# Designing a minibinder against oligoribonuclease

Target, oligoribonuclease: MTAKNPLIWMDLEMTGLDPERERIIEIAVLITDNALEIVAEGPDLVVHQPESLLEQMDDWNRKHHGASGLTERVRASQVSEAEAEAQVLAFLREHVKQGAAPLAGNSIHQDRRFLRRYMPQIDDYLHYRNVDVSSVKELVKRWYPAVYSKRPSKVGTHRALDDIRESVAELRYYRDQVFVPLSDDSQ

Starting binder: GIPALLNALYAFAEAFMARLEAYLEENGDKKSIDELDADFQEMFDEWVEEYRARIAGESPKAQENALILLDKLGDEIENMYLKAKKAIEAARQ

Computed backbone of the complex, before any changes:
């Protein structure tokens, strides 16, 4: 039994911003139902990458991945990109039908660029549209400034799965504050 | 190159965060929350305008990378402000 109107939530961490030069170093995934309830938590996988890529990171990525401990976990990981893709895809196949669920997250189109290039089987499994929480945030800022002002802050635990939970909570906040309540028929 | 540009822009963001911190230390107990929100937004918008001016002469590829970085830095700056605002609100209770 698959969730009704599911969303596939991901957070990717990368060595940098340009998918032509940079690589995926962490991928986490979970699935929500139509009520934005988490119905399945997938893997949070640290992907091994060669030392040369880690040494060439820009200052922002060096600082943030160093501070979170992710750089050291990348060095120690035995999980390849292909193994990570296979594990995430197996999780997706268990819970959602191919093409049924959009990719969701904050500025999620940037994560999708990396999926297209380095994990194309995952990208092919997703619905072609995205649900970008950052776009909803911009509308709330403009149309409901008081709601925007009171939005929850992020704790910043530096784990990709926790970052996803914060994005889900953010979207749930906006739905509860500014969207017309769900009808009883939506179930 | 592009890495050097991104590192310079990150330093530019760090300078703004320090200025914002100083502003909040000076004004956090003297202004209403609405005034702090307005001041933050003005400061942040001006900083973004300067950020964009700094990259306007760069190649299209460099500008693309810089705008992706801006999105990350903007989220960090906004979250920094939001945390500080919640602390100010709590101290007023």
């Amino acid at each position: 039994m698959t969730a009704k109107n599911p969303l596939i939530w991901m957070d990717l961490e990368m060595t940098g911003l340009d998918p032509e030069r940079e690589r995926i170093i962490e991928i986490a995934v979970l699935i929500t139902d139509n009520a934005l309830e988490i119905v399945a938590e997938g893997p949070d996988l640290v992907v091994h990458q060669p030392e040369s890529l880690l040494e060439q990171m820009d200052d922002w990525n060096r600082k943030h991945h160093g501070a979170s401990g992710l750089t050291e976990r990348v060095r120690a990981s035995q999980v390849s990109e292909a193994e990570a893709e296979a594990q995430v895809l197996a999780f997706l196949r268990e819970h959602v039908k191919q093409g049924a669920a959009p990719l969701a997250g904050n500025s999620i189109h940037q994560d999708r660029r990396f999926l297209r290039r380095y994990m194309p089987q995952i990208d092919d499994y997703l619905h072609y549209r995205n649900v970008d929480v950052s776009s909803v945030k911009e509308l709330v800022k403009r149309w409901y400034p008081a709601v925007y002002s009171k939005r929850p802050s992020k704790v910043g635990t530096h784990r990709a799965l926790d970052d996803i939970r914060e994005s889900v909570a953010e979207l749930r906040y906006y739905r509860d504050q500014v969207f017309v309540p769900l009808s009883d028929d939506s179930q | 190159g592009i890495p050097a540009l991104l590192n310079a822009l990150y330093a530019f963001a760090e300078a703004f965060m320090a200025r914002l911190e100083a502003y909040l230390e000076e004004n956090g107990d003297k202004k209403s929350i609405d005034e702090l929100d307005a001041d933050f937004q003005e400061m942040f918008d001006e900083w973004v305008e300067e950020y964009r001016a700094r990259i306007a002469g760069e190649s299209p590829k460099a500008q693309e990378n810089a705008l992706i970085l801006l999105d990350k830095l903007g989220d960090e700056i906004e979250n920094m402000y939001l945390k500080a605002k919640k602390a100010i609100e709590a101290a007023r209770q």

All structures and binding outcomes described here were predicted by computation, and none was measured.

## Lys61Arg and Glu76Asp

With Lys61Arg and Glu76Asp, the binder was predicted to bind worse than the starting design, which remained the incumbent, or best design so far. Both swaps lay in the third helix. Arg61 kept the lysine's salt bridges to target Asp18 and Glu20 but came near the like charge of target Arg21. The shorter Asp76 still hydrogen-bonded to target Trp60 but lost His64. Either swap could have been responsible.

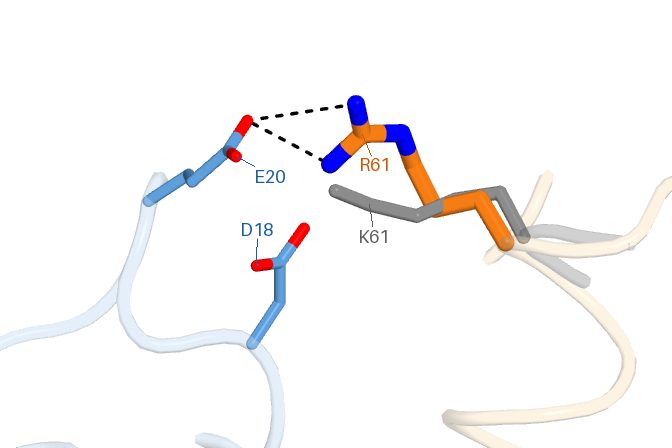
Lys61Arg beside target Asp18 and Glu20, with the old side chain in gray, the new one in orange and target residues in blue. Each close-up shows one of several predicted models, with close polar atoms joined by dashes; a bond that most other predictions lack is treated as absent in the text.

## Leu69Phe

Leu69Phe, in the third helix, made the modelled interaction much weaker and was not kept. The leucine had rested against target Trp60, and the ring reached Leu17 as well. However, binder Leu6 lost target Leu17, and binder Asn7 lost its packing and backbone hydrogen bond with target Asp59. In this setting, the extra bulk may have displaced the first helix.

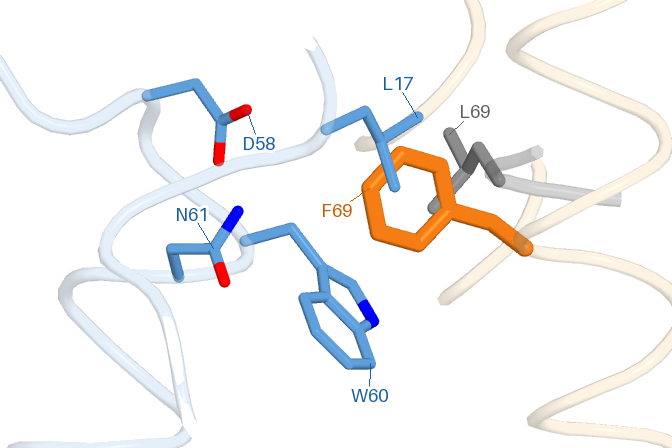
Leu69Phe among target Leu17, Asp58, Trp60 and Asn61.

## Ala62Gly

Ala62Gly left predicted binding essentially unchanged, and the incumbent stayed. Neither residue made a lasting target contact from this third-helix position, so removing the methyl group apparently cost the interface little.

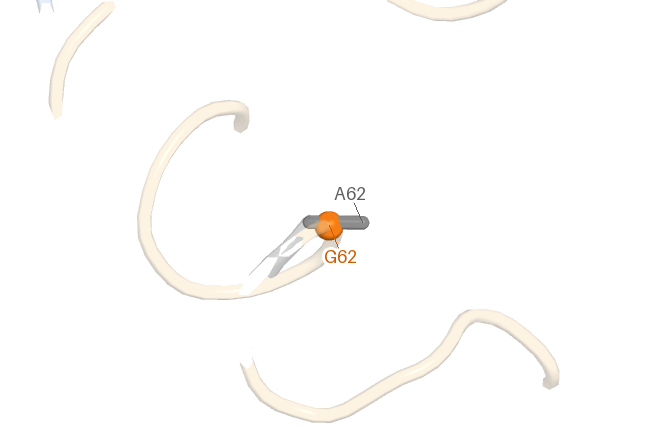
Ala62Gly, with no target residue near enough to draw.

## Asp37Tyr and Lys61Gln

The variant carrying Asp37Tyr and Lys61Gln was predicted to bind far worse and was dropped. Asp37, in the second helix, had hydrogen-bonded to target Ser149, while Lys61 had paired with target Asp18 and Glu20. The variant could not be placed reliably on the target, so its contacts were unknown. Lost charge and added bulk were both plausible causes.

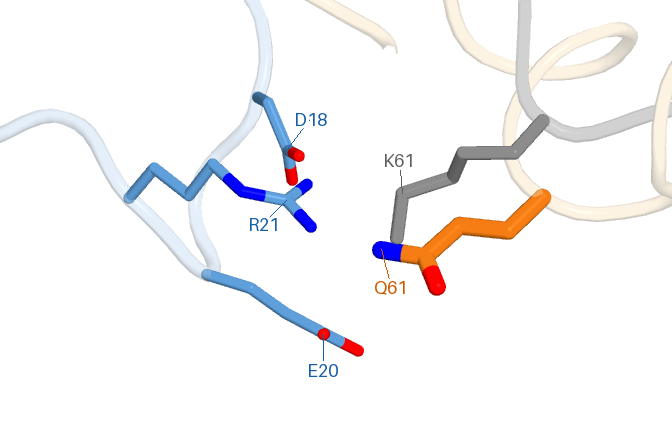
Lys61Gln near target Asp18, Glu20 and Arg21.

## Arg19Lys and Ala22Lys

Predicted binding stayed about level with Arg19Lys and Ala22Lys, and neither was adopted. These first-helix positions had no consistent contact with the target before or after, which probably explained the tolerance.

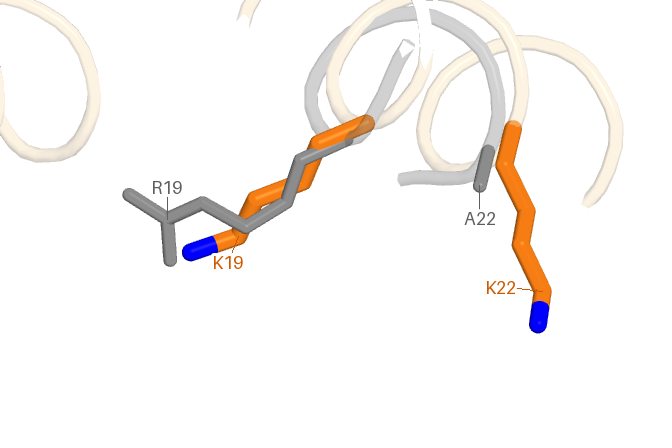
Arg19Lys and Ala22Lys, with no target residue within drawing range.

## Asn7Gln and Lys83Asn

Together, Asn7Gln and Lys83Asn weakened the modelled interaction sharply, so the incumbent stood. The longer Gln7 still packed against and hydrogen-bonded to target Asp59, but lost the bond to its backbone. Asn83, late in the third helix, kept the bond to the backbone of target Lys154 and added one to Ser153. Elsewhere, binder Tyr10 lost target Asp59 and binder Glu76 lost target Trp60. The fit there seemed disturbed, though neither swap was tested alone.

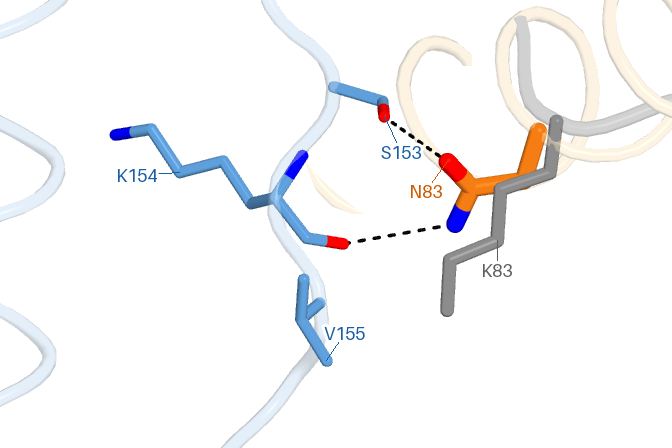
Lys83Asn alongside target Ser153, Lys154 and Val155.

## Lys61Gly

On its own, Lys61Gly was predicted to bind more weakly and was discarded. Glycine gave up the salt bridges to target Asp18 and Glu20, and binder Glu76 also lost its bond to target Trp60. This suggested that the acidic loop favored a positive partner, although glycine may also have loosened the helix.

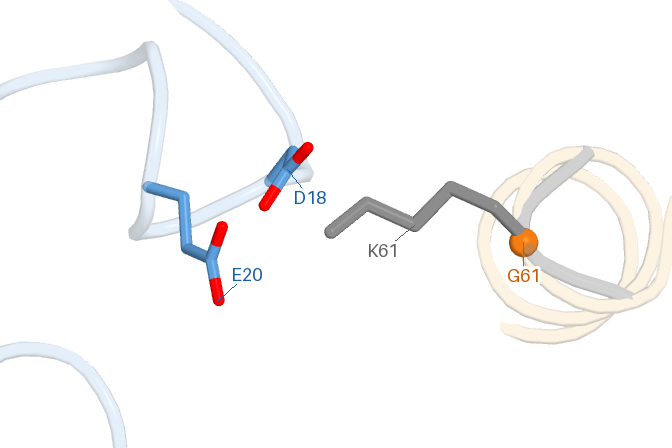
Lys61Gly opposite target Asp18 and Glu20.

## Asn65Leu

The modelled interaction got stronger with Asn65Leu, and this variant became the incumbent. The third-helix asparagine had only grazed target Leu17 and Asp18, whereas leucine packed against both. Covering the nonpolar Leu17 with another nonpolar side chain was the likely benefit. Farther along, binder Lys83 gained packing with target Val155, while binder Lys86 lost its bond to the backbone of target Arg151.

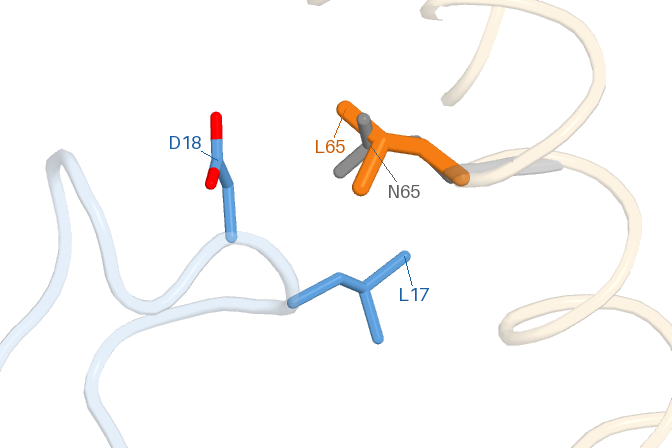
Asn65Leu next to target Leu17 and Asp18.

## Leu69Phe and Lys86Glu

Added to the Leu65 design, Leu69Phe and Lys86Glu gave a variant predicted to bind more tightly, and both were carried forward in the new incumbent. Phe69 again reached target Leu17 as well as Trp60, but this time binder Leu6 and Asn7 kept their contacts, and binder Tyr10 gained target His64. Near the end of the third helix, Lys86 had lain against target Pro152 and Ser153. Glu86 instead packed against Ser153 and hydrogen-bonded to its side chain and backbone, in a lysine- and arginine-bearing loop that could suit an acid.

Phenylalanine had fared badly before, so its effect seemed to depend on context. Leu65 may have helped seat the ring, or Glu86 may have outweighed its cost. No variant separated these possibilities.

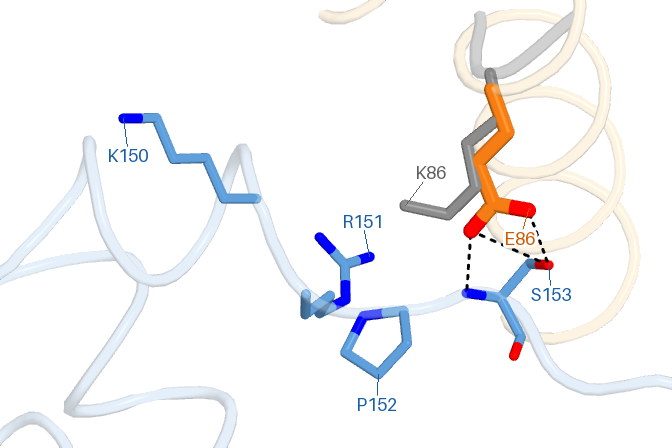
Lys86Glu by target Lys150, Arg151, Pro152 and Ser153.

## Ile68Val

Ile68Val made no appreciable difference to predicted binding, and isoleucine was retained. The smaller valine still packed against target Gln110 from the third helix, which apparently sufficed. Binder Glu78 lost its hydrogen bond to target Tyr148, and binder Lys83 its packing with target Val155, without evident cost.

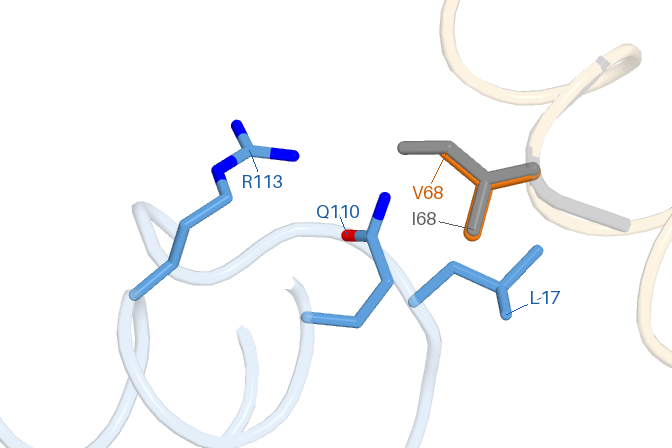
Ile68Val near target Leu17, Gln110 and Arg113.

## Leu6Arg and Glu78Ser

A variant combining Leu6Arg with Glu78Ser was predicted to bind much more weakly and was set aside. In the first helix, Arg6 traded nonpolar packing on target Leu17 for packing and a salt bridge with Asp58, while binder Asn7 and Tyr10 lost part of their hold on the target. In the third helix, Glu78 had formed salt bridges with target Lys137 and Arg151 and a hydrogen bond with Tyr148. The short, neutral serine merely brushed Arg151. Both ends of the interface suffered, so neither swap could be singled out.

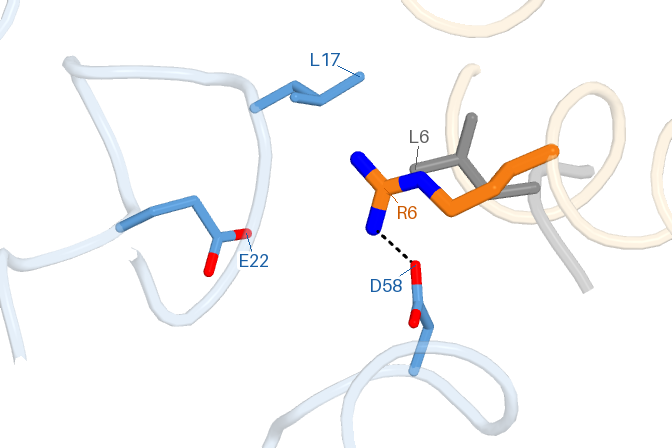
Leu6Arg with target Leu17, Glu22 and Asp58.

## Ile68Asn and Asn79Ala

Ile68Asn with Asn79Ala was predicted to bind worse, leaving the incumbent in place. Asn68 kept the packing against target Gln110 and added a hydrogen bond to it. Ala79, also in the third helix, lost the asparagine's packing and backbone hydrogen bond with target Lys154, and binder Lys83 let go of target Val155. A looser grip on that loop was a plausible cause, but polarity at position 68 could also have contributed.

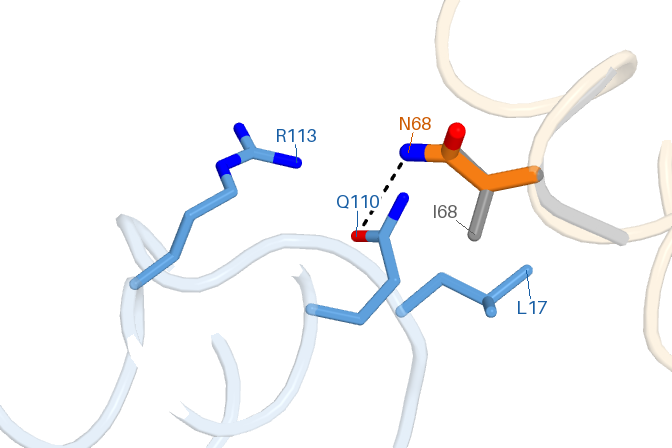
Ile68Asn near target Leu17, Gln110 and Arg113.

## Tyr10Phe

The modelled interaction was about as strong with Tyr10Phe as without it, and tyrosine stayed. Both rings packed against target Asp59, Trp60, Lys63 and His64. The starting design's hydrogen bond from Tyr10 to target Lys63 was already absent in the incumbent, so the hydroxyl appeared dispensable. Some distant polar contacts, including the salt bridge from binder Glu78 to target Lys137, disappeared with no clear penalty.

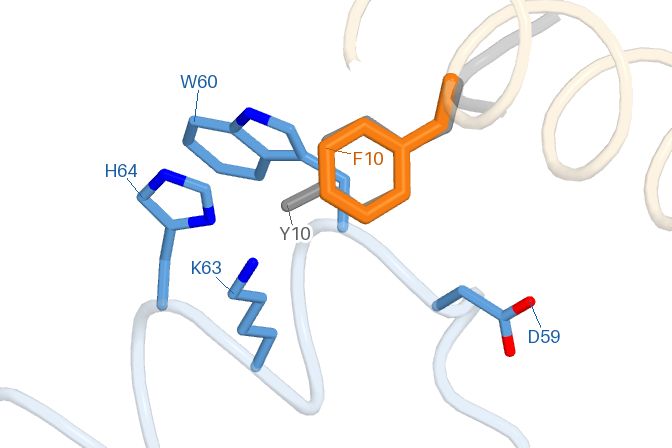
Tyr10Phe against target Asp59, Trp60, Lys63 and His64.

## Asn79Asp

Asn79Asp weakened the modelled interaction and was not adopted. Aspartate kept both the packing and the backbone hydrogen bond with target Lys154, so the local contacts did not explain the result. Binder Asp37 and Lys85 lost their side-chain bonds to target Ser149, and binder Asp71 lost target Ser107, though some of these losses had also accompanied Tyr10Phe. Another negative charge beside binder Asp75, Glu76 and Glu78 may have been unfavorable.

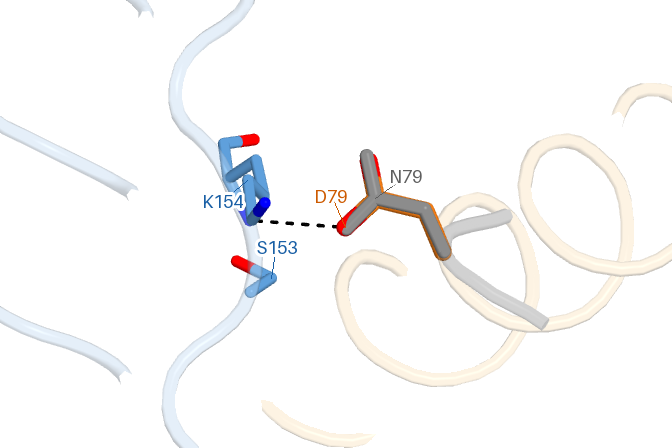
Asn79Asp beside target Ser153 and Lys154.

## Tyr10Val and Glu78Tyr

With Tyr10Val and Glu78Tyr, the binder was predicted to bind far worse, and the incumbent was kept. Val10 touched only target Trp60, giving up Asp59, Lys63 and His64. Tyr78 packed against target Tyr148 and Arg151 but could not replace the glutamate's salt bridges. The ring at position 10 and the charge at 78 both looked valuable, although the paired swaps left their shares unresolved.

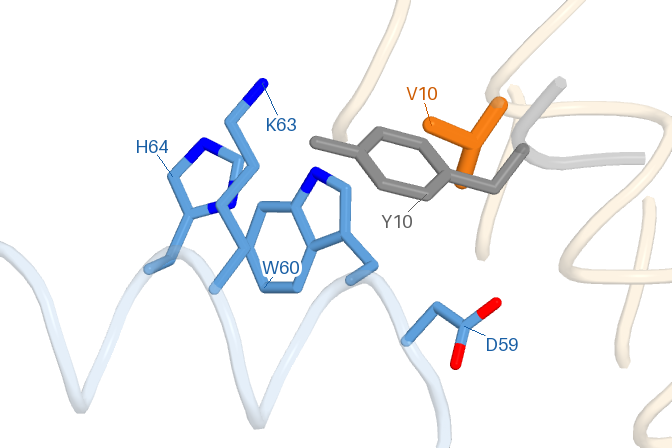
Tyr10Val facing target Asp59, Trp60, Lys63 and His64.

## The best design and what the predictions favored

The best design carried Asn65Leu, Leu69Phe and Lys86Glu. It was predicted to bind far better than the start, with a confidently modelled interface.

Final binder: GIPALLNALYAFAEAFMARLEAYLEENGDKKSIDELDADFQEMFDEWVEEYRARIAGESPKAQELALIFLDKLGDEIENMYLKAKEAIEAARQ

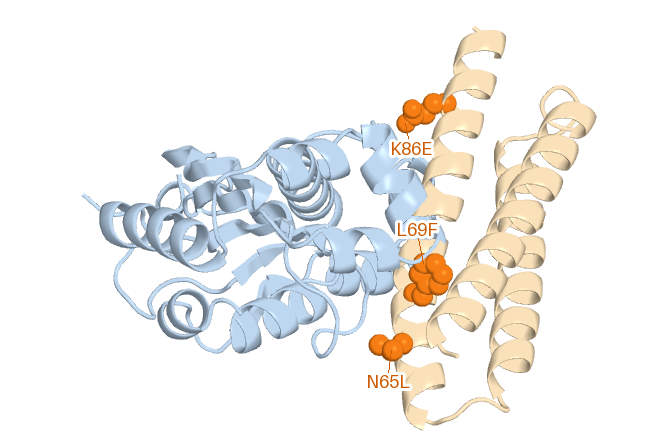
The whole final complex, with the target in pale blue, the binder in pale orange and side chains that differ from the start as orange spheres.

The predictions favored nonpolar cover for target Leu17 and Trp60, supplied by binder Leu6, Leu65, Phe69 and an aromatic ring at position 10. Leu65 was the only swap shown to help alone, and Phe69 was favored only in company with Leu65 and Glu86. At position 68, either isoleucine or valine served.

Around that patch, the favored design matched charges, with binder Lys61 facing target Asp18 and Glu20, and binder Glu78 facing target Lys137 and Arg151. Binder Glu14, Glu64 and Asp75 also formed salt bridges but were never varied. Hydrogen bonds ran from binder Asn7 to target Asp59, from binder Glu76 to target Trp60 and His64, and from binder Asn79, Lys83 and Glu86 to the target's Ser153–Val155 loop. Binder positions 19, 22 and 62 made little difference in the swaps tried.

The predictions argued against removing Lys61, putting an acid at position 79, or enlarging position 69 in isolation. With less certainty, because the evidence came from paired swaps, they also disfavored losing the ring at 10, the acid at 78 or the first helix's contacts with target Leu17 and Asp59.